# Substitutions in a minibinder against a ChsH2 C-terminal OB-fold domain-containing protein

The target is a ChsH2 C-terminal OB-fold domain-containing protein from Chloroflexota, possibly represented here by a single domain. Its binding site consists mostly of β-strand residues, with a few in loops and a helix.

Target sequence: MINEYKNGLTKNRIIGALCPKCETKFLLPRPICNVCNNNNLEHIELSGKGVVIGFTQVAVVPTKMSKIGFSAENPYWTCIVALEEGINIPAVLNVTGIDSFKQPFIGMKVSAVFGRENRIYFEPI

Starting sequence of the 87-residue minibinder: QYIQRHYWKVDGKLYYLKLIFEVEKDKNGNPVPKILKAEAEVNGKKVTIKSDSLTEDGLKEALKKIGAKEKSFEIVLQFLKFFLFNN

Modelled complex:
Amino acid sequence: MINEYKNGLTKNRIIGALCPKCETKFLLPRPICNVCNNNNLEHIELSGKGVVIGFTQVAVVPTKMSKIGFSAENPYWTCIVALEEGINIPAVLNVTGIDSFKQPFIGMKVSAVFGRENRIYFEPI
Amino acid sequence: QYIQRHYWKVDGKLYYLKLIFEVEKDKNGNPVPKILKAEAEVNGKKVTIKSDSLTEDGLKEALKKIGAKEKSFEIVLQFLKFFLFNN
């Protein structure tokens, strides 16, 4: 299941699951619906589009993120995105712009971007 | 000490979680947070959660006391998991 998700990311696809019995959707492919215990879930492709429903400015930048240019002087954001499908997904939010005061806000429309190292982050639409 | 602030909105209510922490280094020299306490707020009601109560159940119980809805538990747990395991 995790390999199917990772393989989808290499193809710029977000693969989740749908339980056809109770219609619950999941971010990751899984063998069993944890709502109704149905064991025949379908793979679905998620749109990667949604709105920010929460955000965080990262106070201490990990070494991995500092290698790509983030610092105390150039901080980065994480967010929770409510996808159009009704699934929440946490990710890095890349708010790029020409001014330093741009910051996320609740309700900001965003879309998924597939970066290096098999990762999803979001950018404003 | 360091402070990290989380903001989110559920059903028109704005939620806030402040994590207060120290920074340690792992075996590779990467900064890793050591959470000392958390402070949560919704609609002006506040609660402090000390590190020994900063568990999934402790956070849920504290958030219930200040009027948090069940949807917020999932969101705040996603923030904590992302913060503690992916940053």

All structures and binding effects described here come from computation, not measurement. Each variant is made from and compared with the parent sequence, the best design so far, and substitutions are carried forward only where stated. Residues belong to the binder unless assigned to the target.

## 1. Positions 6 and 82

With histidine 6 to arginine and phenylalanine 82 to glutamate, engagement with the target likely fades. In the parent, His6 on the first strand hydrogen-bonds to target Thr56, while Phe82 on the second helix rests against target Thr78, Pro90 and Ala91. The variant has no reliable binding mode. A charge plausibly suits that largely nonpolar patch poorly, but neither substitution is tested alone.

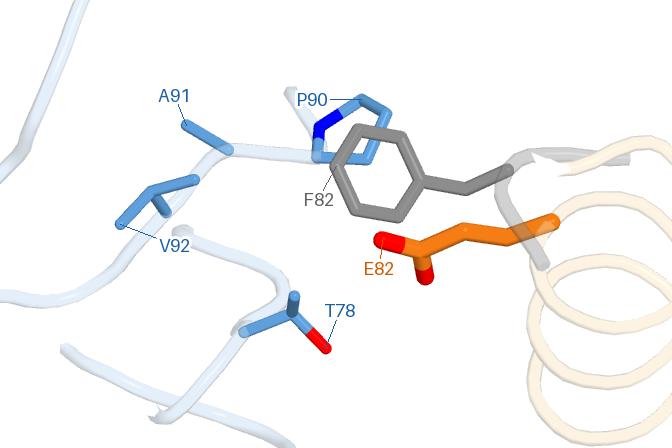
Phenylalanine 82 to glutamate, with the old side chain gray, the new one orange, and target Thr78, Pro90, Ala91 and Val92 blue. Each close-up shows one of several predicted models, with close polar atoms joined by dashes; some don't hold up in repeat predictions, and the text doesn't count them.

## 2. Position 8

The predicted consequence of tryptophan 8 to phenylalanine is weakened binding. Trp8, on the first strand, only grazes target Ile53, Gly54 and Ile106, and the variant cannot be placed with confidence. Such marginal contacts do not explain the loss.

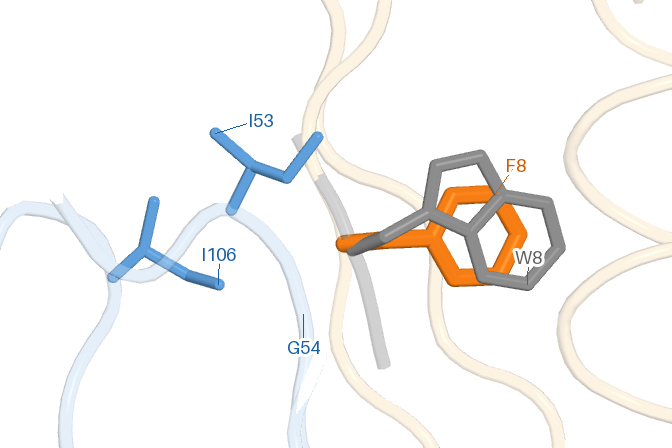
Tryptophan 8 to phenylalanine, beside target Ile53, Gly54 and Ile106.

## 3. Position 7

Consider tyrosine 7 to glutamine, which is expected to hurt binding. Tyr7 lies against target Phe55 and shares a backbone hydrogen bond with it. The variant's placement is uncertain, but glutamine could make the same backbone bond, so the missing ring is the likelier cause.

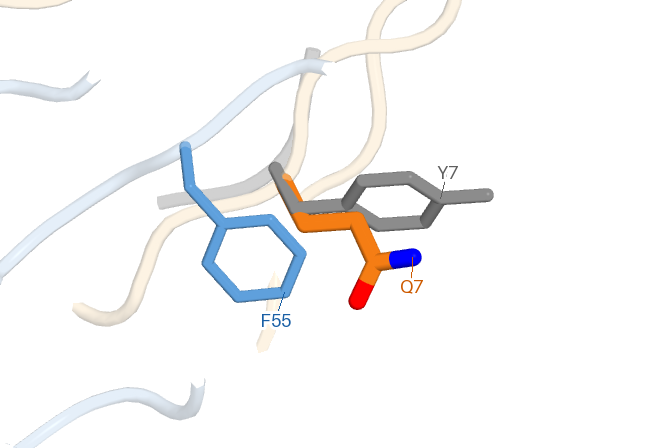
Tyrosine 7 to glutamine, beside target Phe55.

## 4. Positions 23 and 75

Set against the parent sequence, the variant with valine 23 to proline and isoleucine 75 to valine is a weaker predicted binder. Val23 contacts target Val60, and Ile75 contacts target Ile53. No dependable complex emerges after the change. Proline may distort the second strand, or the shorter valine may reach the target less well from the helix.

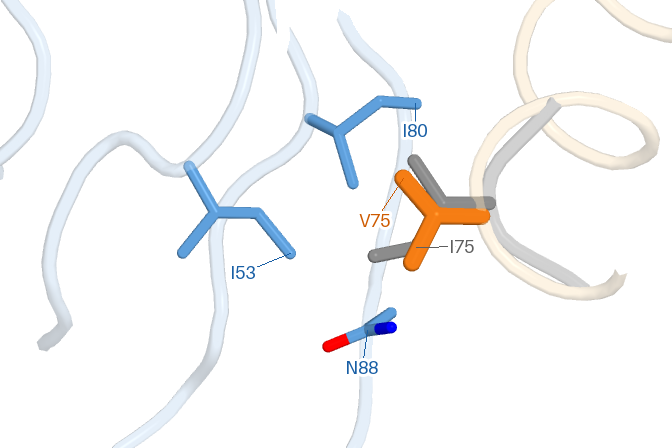
Isoleucine 75 to valine, with target Ile53, Ile80 and Asn88.

## 5. Positions 4 and 5

For glutamine 4 to phenylalanine with arginine 5 to glutamate, modelled binding deteriorates relative to the parent sequence. Gln4 touches target Thr56 and hydrogen-bonds to the backbone of target Ala59, whereas Arg5 makes only glancing contact. The new contacts are unresolved. Phenylalanine cannot form a side-chain hydrogen bond like glutamine's, although the charge reversal may also matter.

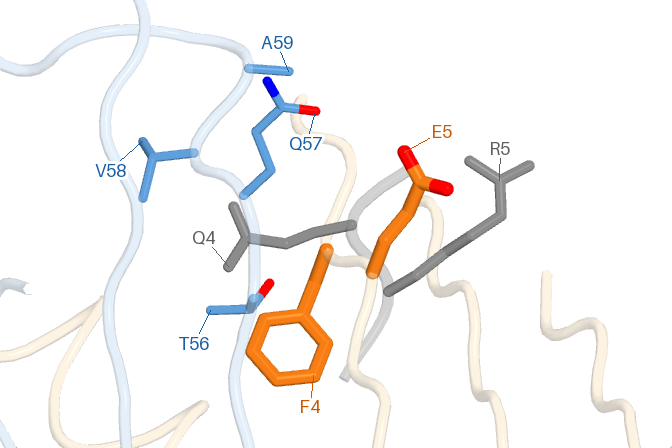
Glutamine 4 to phenylalanine and arginine 5 to glutamate, with target Thr56, Gln57, Val58 and Ala59.

## 6. Positions 31 and 79

The changes are proline 31 to leucine and phenylalanine 79 to aspartate, and the computed verdict is that they destabilize binding. Pro31 has no persistent target contact, but Phe79 sits against target Gly54, Phe55 and Ile80. The variant finds no convincing orientation. Replacing a ring with a charge on this nonpolar surface is the more plausible cause, though it is not isolated.

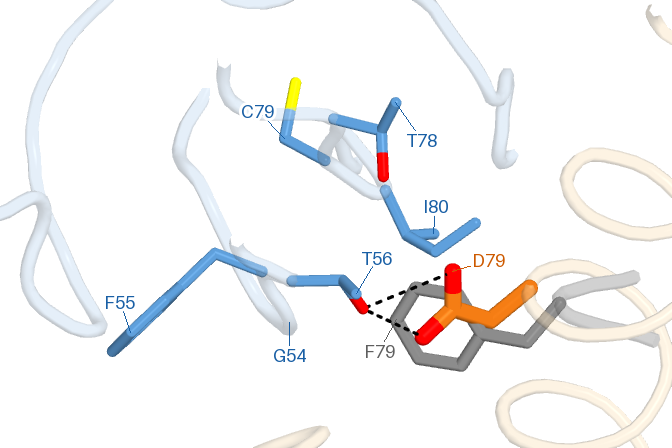
Phenylalanine 79 to aspartate, near target Gly54, Phe55 and Ile80.

## 7. Positions 3 and 9

With isoleucine 3 to valine and lysine 9 to valine, engagement likely weakens. Ile3 merely brushes target Ala59, while Lys9 pairs its backbone with target Ile53 and leans on target Ile106. The variant's bound structure is uncertain. Valine may lack the reach of lysine's long aliphatic stem, but either substitution could contribute.

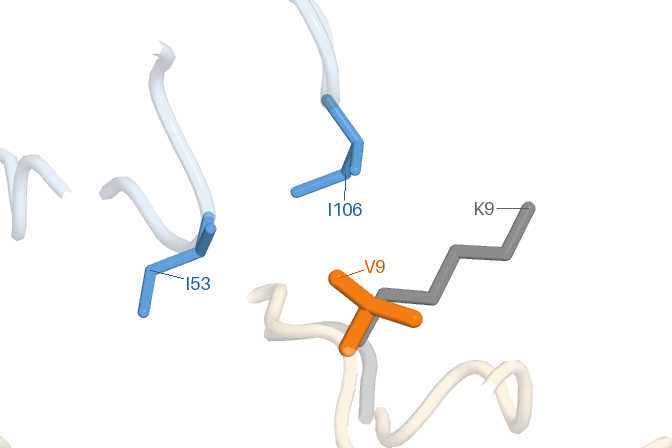
Lysine 9 to valine, beside target Ile53 and Ile106.

## 8. Position 7

The consequence of tyrosine 7 to leucine is weaker predicted binding. Tyr7's packing and backbone bond with target Phe55 give way to a poorly defined complex. Since both polar glutamine and nonpolar leucine fall short, hydrophobicity alone seems insufficient, and a flat ring may fit better against the target's phenylalanine.

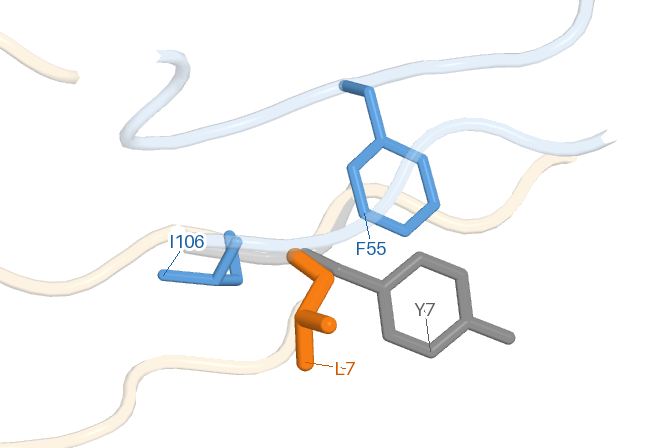
Tyrosine 7 to leucine, with target Phe55 and Ile106.

## 9. Positions 78 and 79

Consider glutamine 78 to tyrosine with phenylalanine 79 to tryptophan, a pair expected to help binding. Gln78 only skims target Ile80 and Asn88, whereas Tyr78 rests on target Pro90. Phe79 contacts target Gly54, Phe55 and Ile80, whereas Trp79 spans target Thr56, Val58, Thr78, Ile80 and Pro90.

The binder also shifts. Ile3 and Arg5 gain backbone hydrogen bonds with target Ala59 and Gln57, respectively, and Arg5 makes a further bond to that glutamine. Gln4 loses its bond to target Ala59, Phe21 leaves target Val60, and Ile75 leaves target Ile53. Broader aromatic coverage and added strand pairing plausibly outweigh these losses, though neither substitution can be credited alone. Both enter the parent sequence.

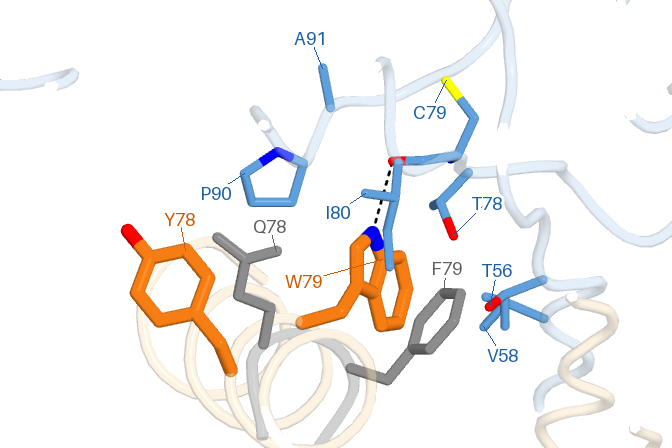
Glutamine 78 to tyrosine and phenylalanine 79 to tryptophan, with target Thr56, Val58, Thr78, Ile80 and Pro90.

## 10. Position 87

The asparagine 87 to phenylalanine variant, set against the new parent sequence, is a weaker predicted binder. This terminal residue trades a faint contact with target Tyr76 for faint contacts with target Val60 and Pro62. The binder moves, bringing Phe21, Trp79 and Phe82 against target Val60, Phe55 and Thr78, respectively, but breaking the new hydrogen bonds of Ile3 and Arg5. The added packing apparently does not repay that loss here.

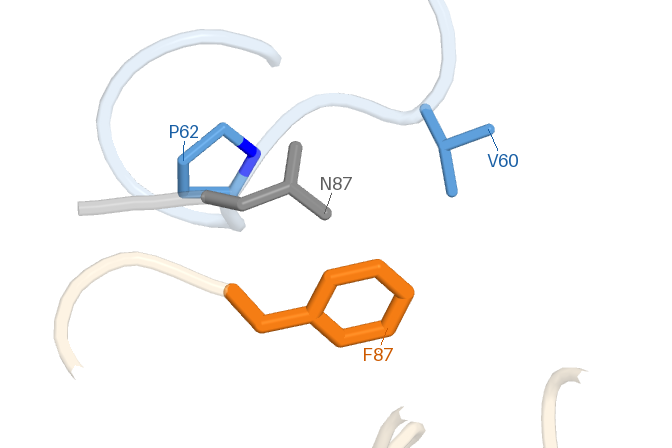
Asparagine 87 to phenylalanine near target Val60 and Pro62, with the old binder superimposed on the new pose.

## 11. Position 79

For tryptophan 79 to tyrosine, modelled binding deteriorates sharply relative to the parent sequence. Trp79 covers target Thr56, Val58, Thr78, Ile80 and Pro90, and with tyrosine no trustworthy arrangement is found. This single substitution suggests that aromatic character is not enough, and that the patch suits the broad indole better than a smaller ring with a hydroxyl.

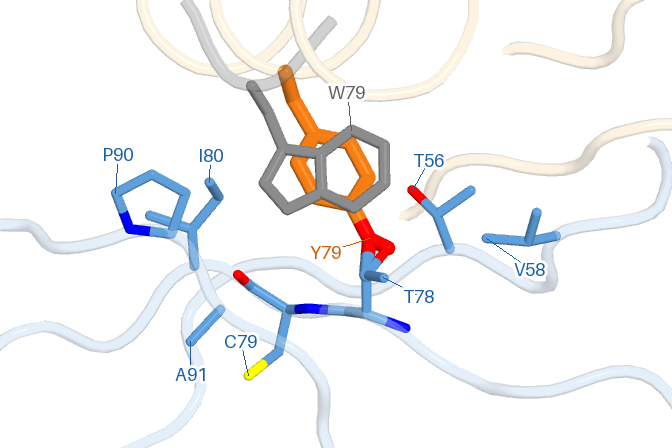
Tryptophan 79 to tyrosine, with target Thr56, Val58, Thr78, Ile80 and Pro90.

## 12. Positions 5 and 7

The changes are arginine 5 to lysine and tyrosine 7 to phenylalanine, together computed to be strongly destabilizing for binding. Arg5 lies along target Gln57 and hydrogen-bonds to it, while Tyr7 pairs with target Phe55. Although both substitutions are conservative, the variant cannot be positioned reliably. Arginine's guanidinium group, tyrosine's hydroxyl or both may matter.

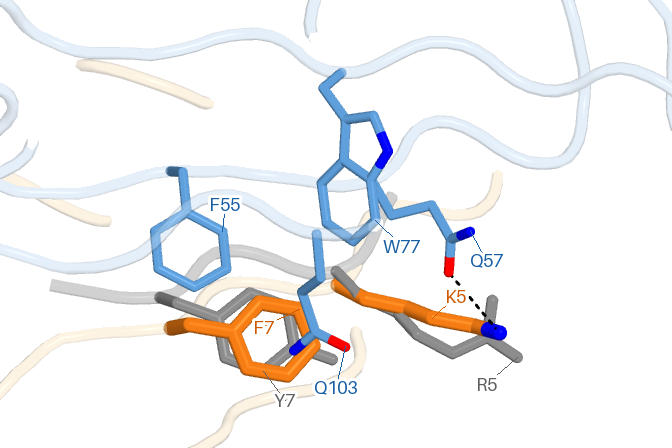
Arginine 5 to lysine and tyrosine 7 to phenylalanine, with target Phe55, Gln57, Trp77 and Gln103.

## 13. Positions 78 and 79

With tyrosine 78 to methionine and tryptophan 79 to tyrosine, engagement likely fades greatly. In the parent, Tyr78 meets target Pro90 beside the broad Trp79 patch; the variant's interface is undetermined. Tyrosine at position 79 causes a large predicted loss by itself, so this result says little about methionine.

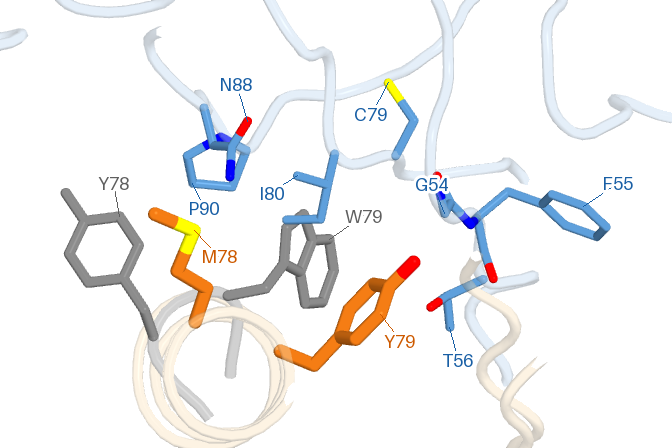
Tyrosine 78 to methionine and tryptophan 79 to tyrosine, with target Phe55, Thr56, Ile80, Asn88 and Pro90.

## 14. Positions 1 and 79

The predicted consequence of glutamine 1 to leucine with tryptophan 79 to leucine is much weaker binding. Gln1 shares a backbone hydrogen bond with target Val61, which leucine could in principle keep. No clear binding mode remains, and leucine's inability to cover the Trp79 patch is the likelier, though unproven, reason.

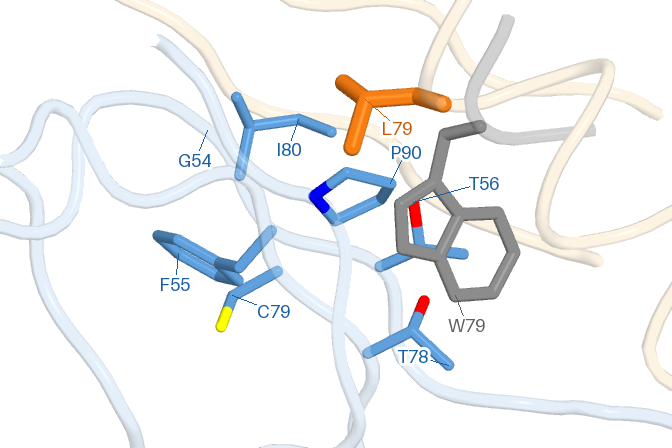
Tryptophan 79 to leucine, with target Phe55, Thr56, Thr78, Ile80 and Pro90.

## 15. Position 14

Consider leucine 14 to proline, which is expected to hurt binding severely. Leu14 scarcely reaches target Ile106, so lost contact hardly explains why the variant lacks a credible complex. Proline has no backbone amide hydrogen and restricts the chain's geometry, so it may disrupt the binder's second strand.

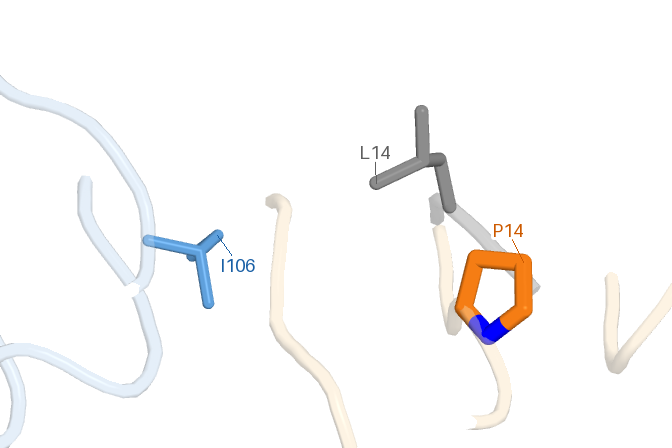
Leucine 14 to proline, beside target Ile106.

## 16. Positions 2 and 14

Set against the parent sequence, the variant with tyrosine 2 to phenylalanine and leucine 14 to isoleucine is a far weaker predicted binder. Tyr2 rests on target Val60, and Leu14 lightly touches target Ile106. The variant's placement is unreliable, and these contacts do not explain so large an effect from such modest substitutions.

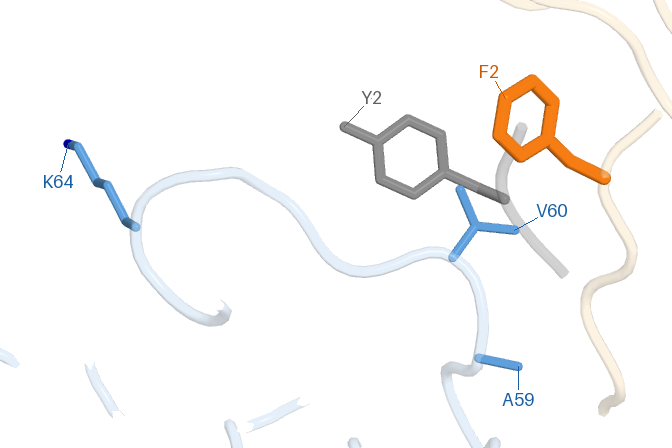
Tyrosine 2 to phenylalanine, with target Ala59, Val60 and Lys64.

## 17. Positions 14 and 87

For leucine 14 to serine with asparagine 87 to phenylalanine, modelled binding improves relative to the parent sequence. Ser14 gives up leucine's faint contact with target Ile106. Phe87 settles on target Val60, a suitably nonpolar partner, whereas Asn87 only brushes target Tyr76. Trp79 gains target Gly54 and Phe55, Phe82 gains target Thr78, and Arg5 loses its packing against target Gln57.

Because Phe87 alone is unfavorable in variant 10, serine makes the difference, but whether it helps independently or only with Phe87 is unknown. Its contacts do not reveal how. Both substitutions are carried forward.

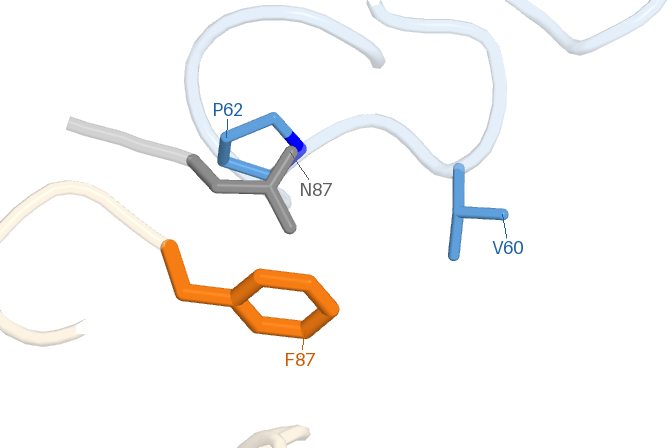
Asparagine 87 to phenylalanine near target Val60 and Pro62, with the old binder overlaid on the new pose.

## 18. Positions 2 and 79

The changes are tyrosine 2 to leucine and tryptophan 79 to glutamate, and the computed verdict is that they greatly destabilize binding. Tyr2 contacts target Val60, and Trp79 now covers target Gly54, Phe55, Thr56, Thr78, Cys79 and Ile80. The variant has no well-defined interface. As with aspartate, burying a carboxylate here is probably costly, although losing Tyr2 may contribute.

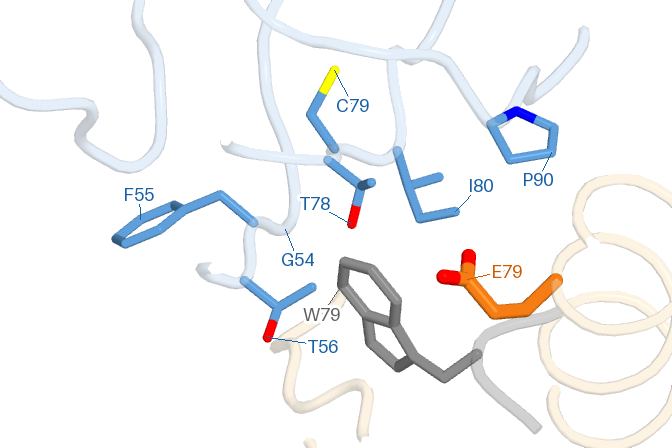
Tryptophan 79 to glutamate, with target Gly54, Phe55, Thr56, Thr78, Cys79 and Ile80.

## 19. Position 78

With tyrosine 78 to methionine, engagement likely intensifies greatly. In the current parent, Tyr78 contacts target Ile80 and Asn88; Met78 keeps these and adds target Ile89 and Pro90. Its flexible, nonpolar chain plausibly follows this strand more closely than a rigid ring can. The result also suggests that the loss in variant 13 stems from Tyr79, although the parents differ. Met78 is retained.

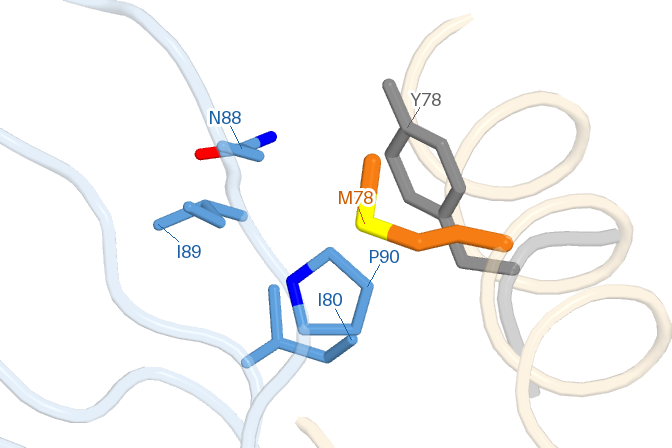
Tyrosine 78 to methionine, with target Ile80, Asn88, Ile89 and Pro90.

## The resulting design and the target's preferences

Variant 19 is the best design, with a confidently modelled interface and far better predicted binding than the start. It carries leucine 14 to serine, glutamine 78 to methionine, phenylalanine 79 to tryptophan and asparagine 87 to phenylalanine.

Final sequence: QYIQRHYWKVDGKSYYLKLIFEVEKDKNGNPVPKILKAEAEVNGKKVTIKSDSLTEDGLKEALKKIGAKEKSFEIVLMWLKFFLFNF

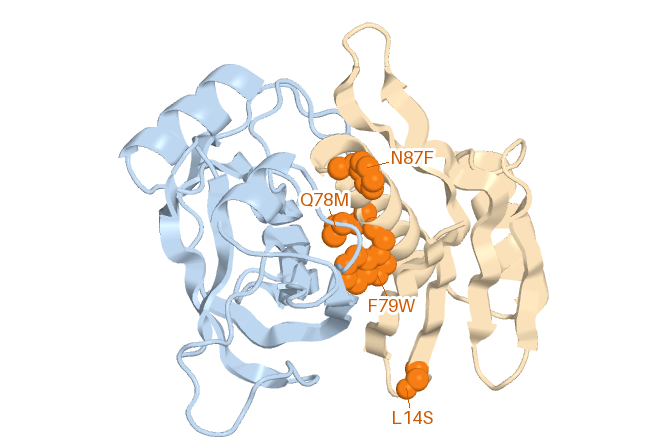
The whole final complex, with the target pale blue, the binder pale orange and side chains that differ from the start as orange spheres.

The predictions favor a binder that pairs a strand with the target and lays a helix across the neighboring, largely nonpolar surface. On the strand, Tyr7 and Lys9 make backbone hydrogen bonds with target Phe55 and Ile53, respectively, and both touch target Ile106, while Gln4 and His6 meet target Thr56. Position 7 favors tyrosine over glutamine or leucine.

On the helix, the predictions favor flexible methionine at position 78, against target Ile80 and Asn88 to Pro90, and broad tryptophan at 79, over target Gly54 to Thr56, Cys79 and Ile80. Phe82 supplies a ring for target Thr78, Pro90 and Ala91. Aromatic Tyr2, Phe21 and Phe87 gather on target Val60, although Phe87 is favored only alongside Ser14.

The predictions argue against smaller side chains at position 79 and proline in the second strand. On the less certain evidence of paired substitutions, they also discourage acidic residues at 79 or 82 and even conservative changes along the first strand.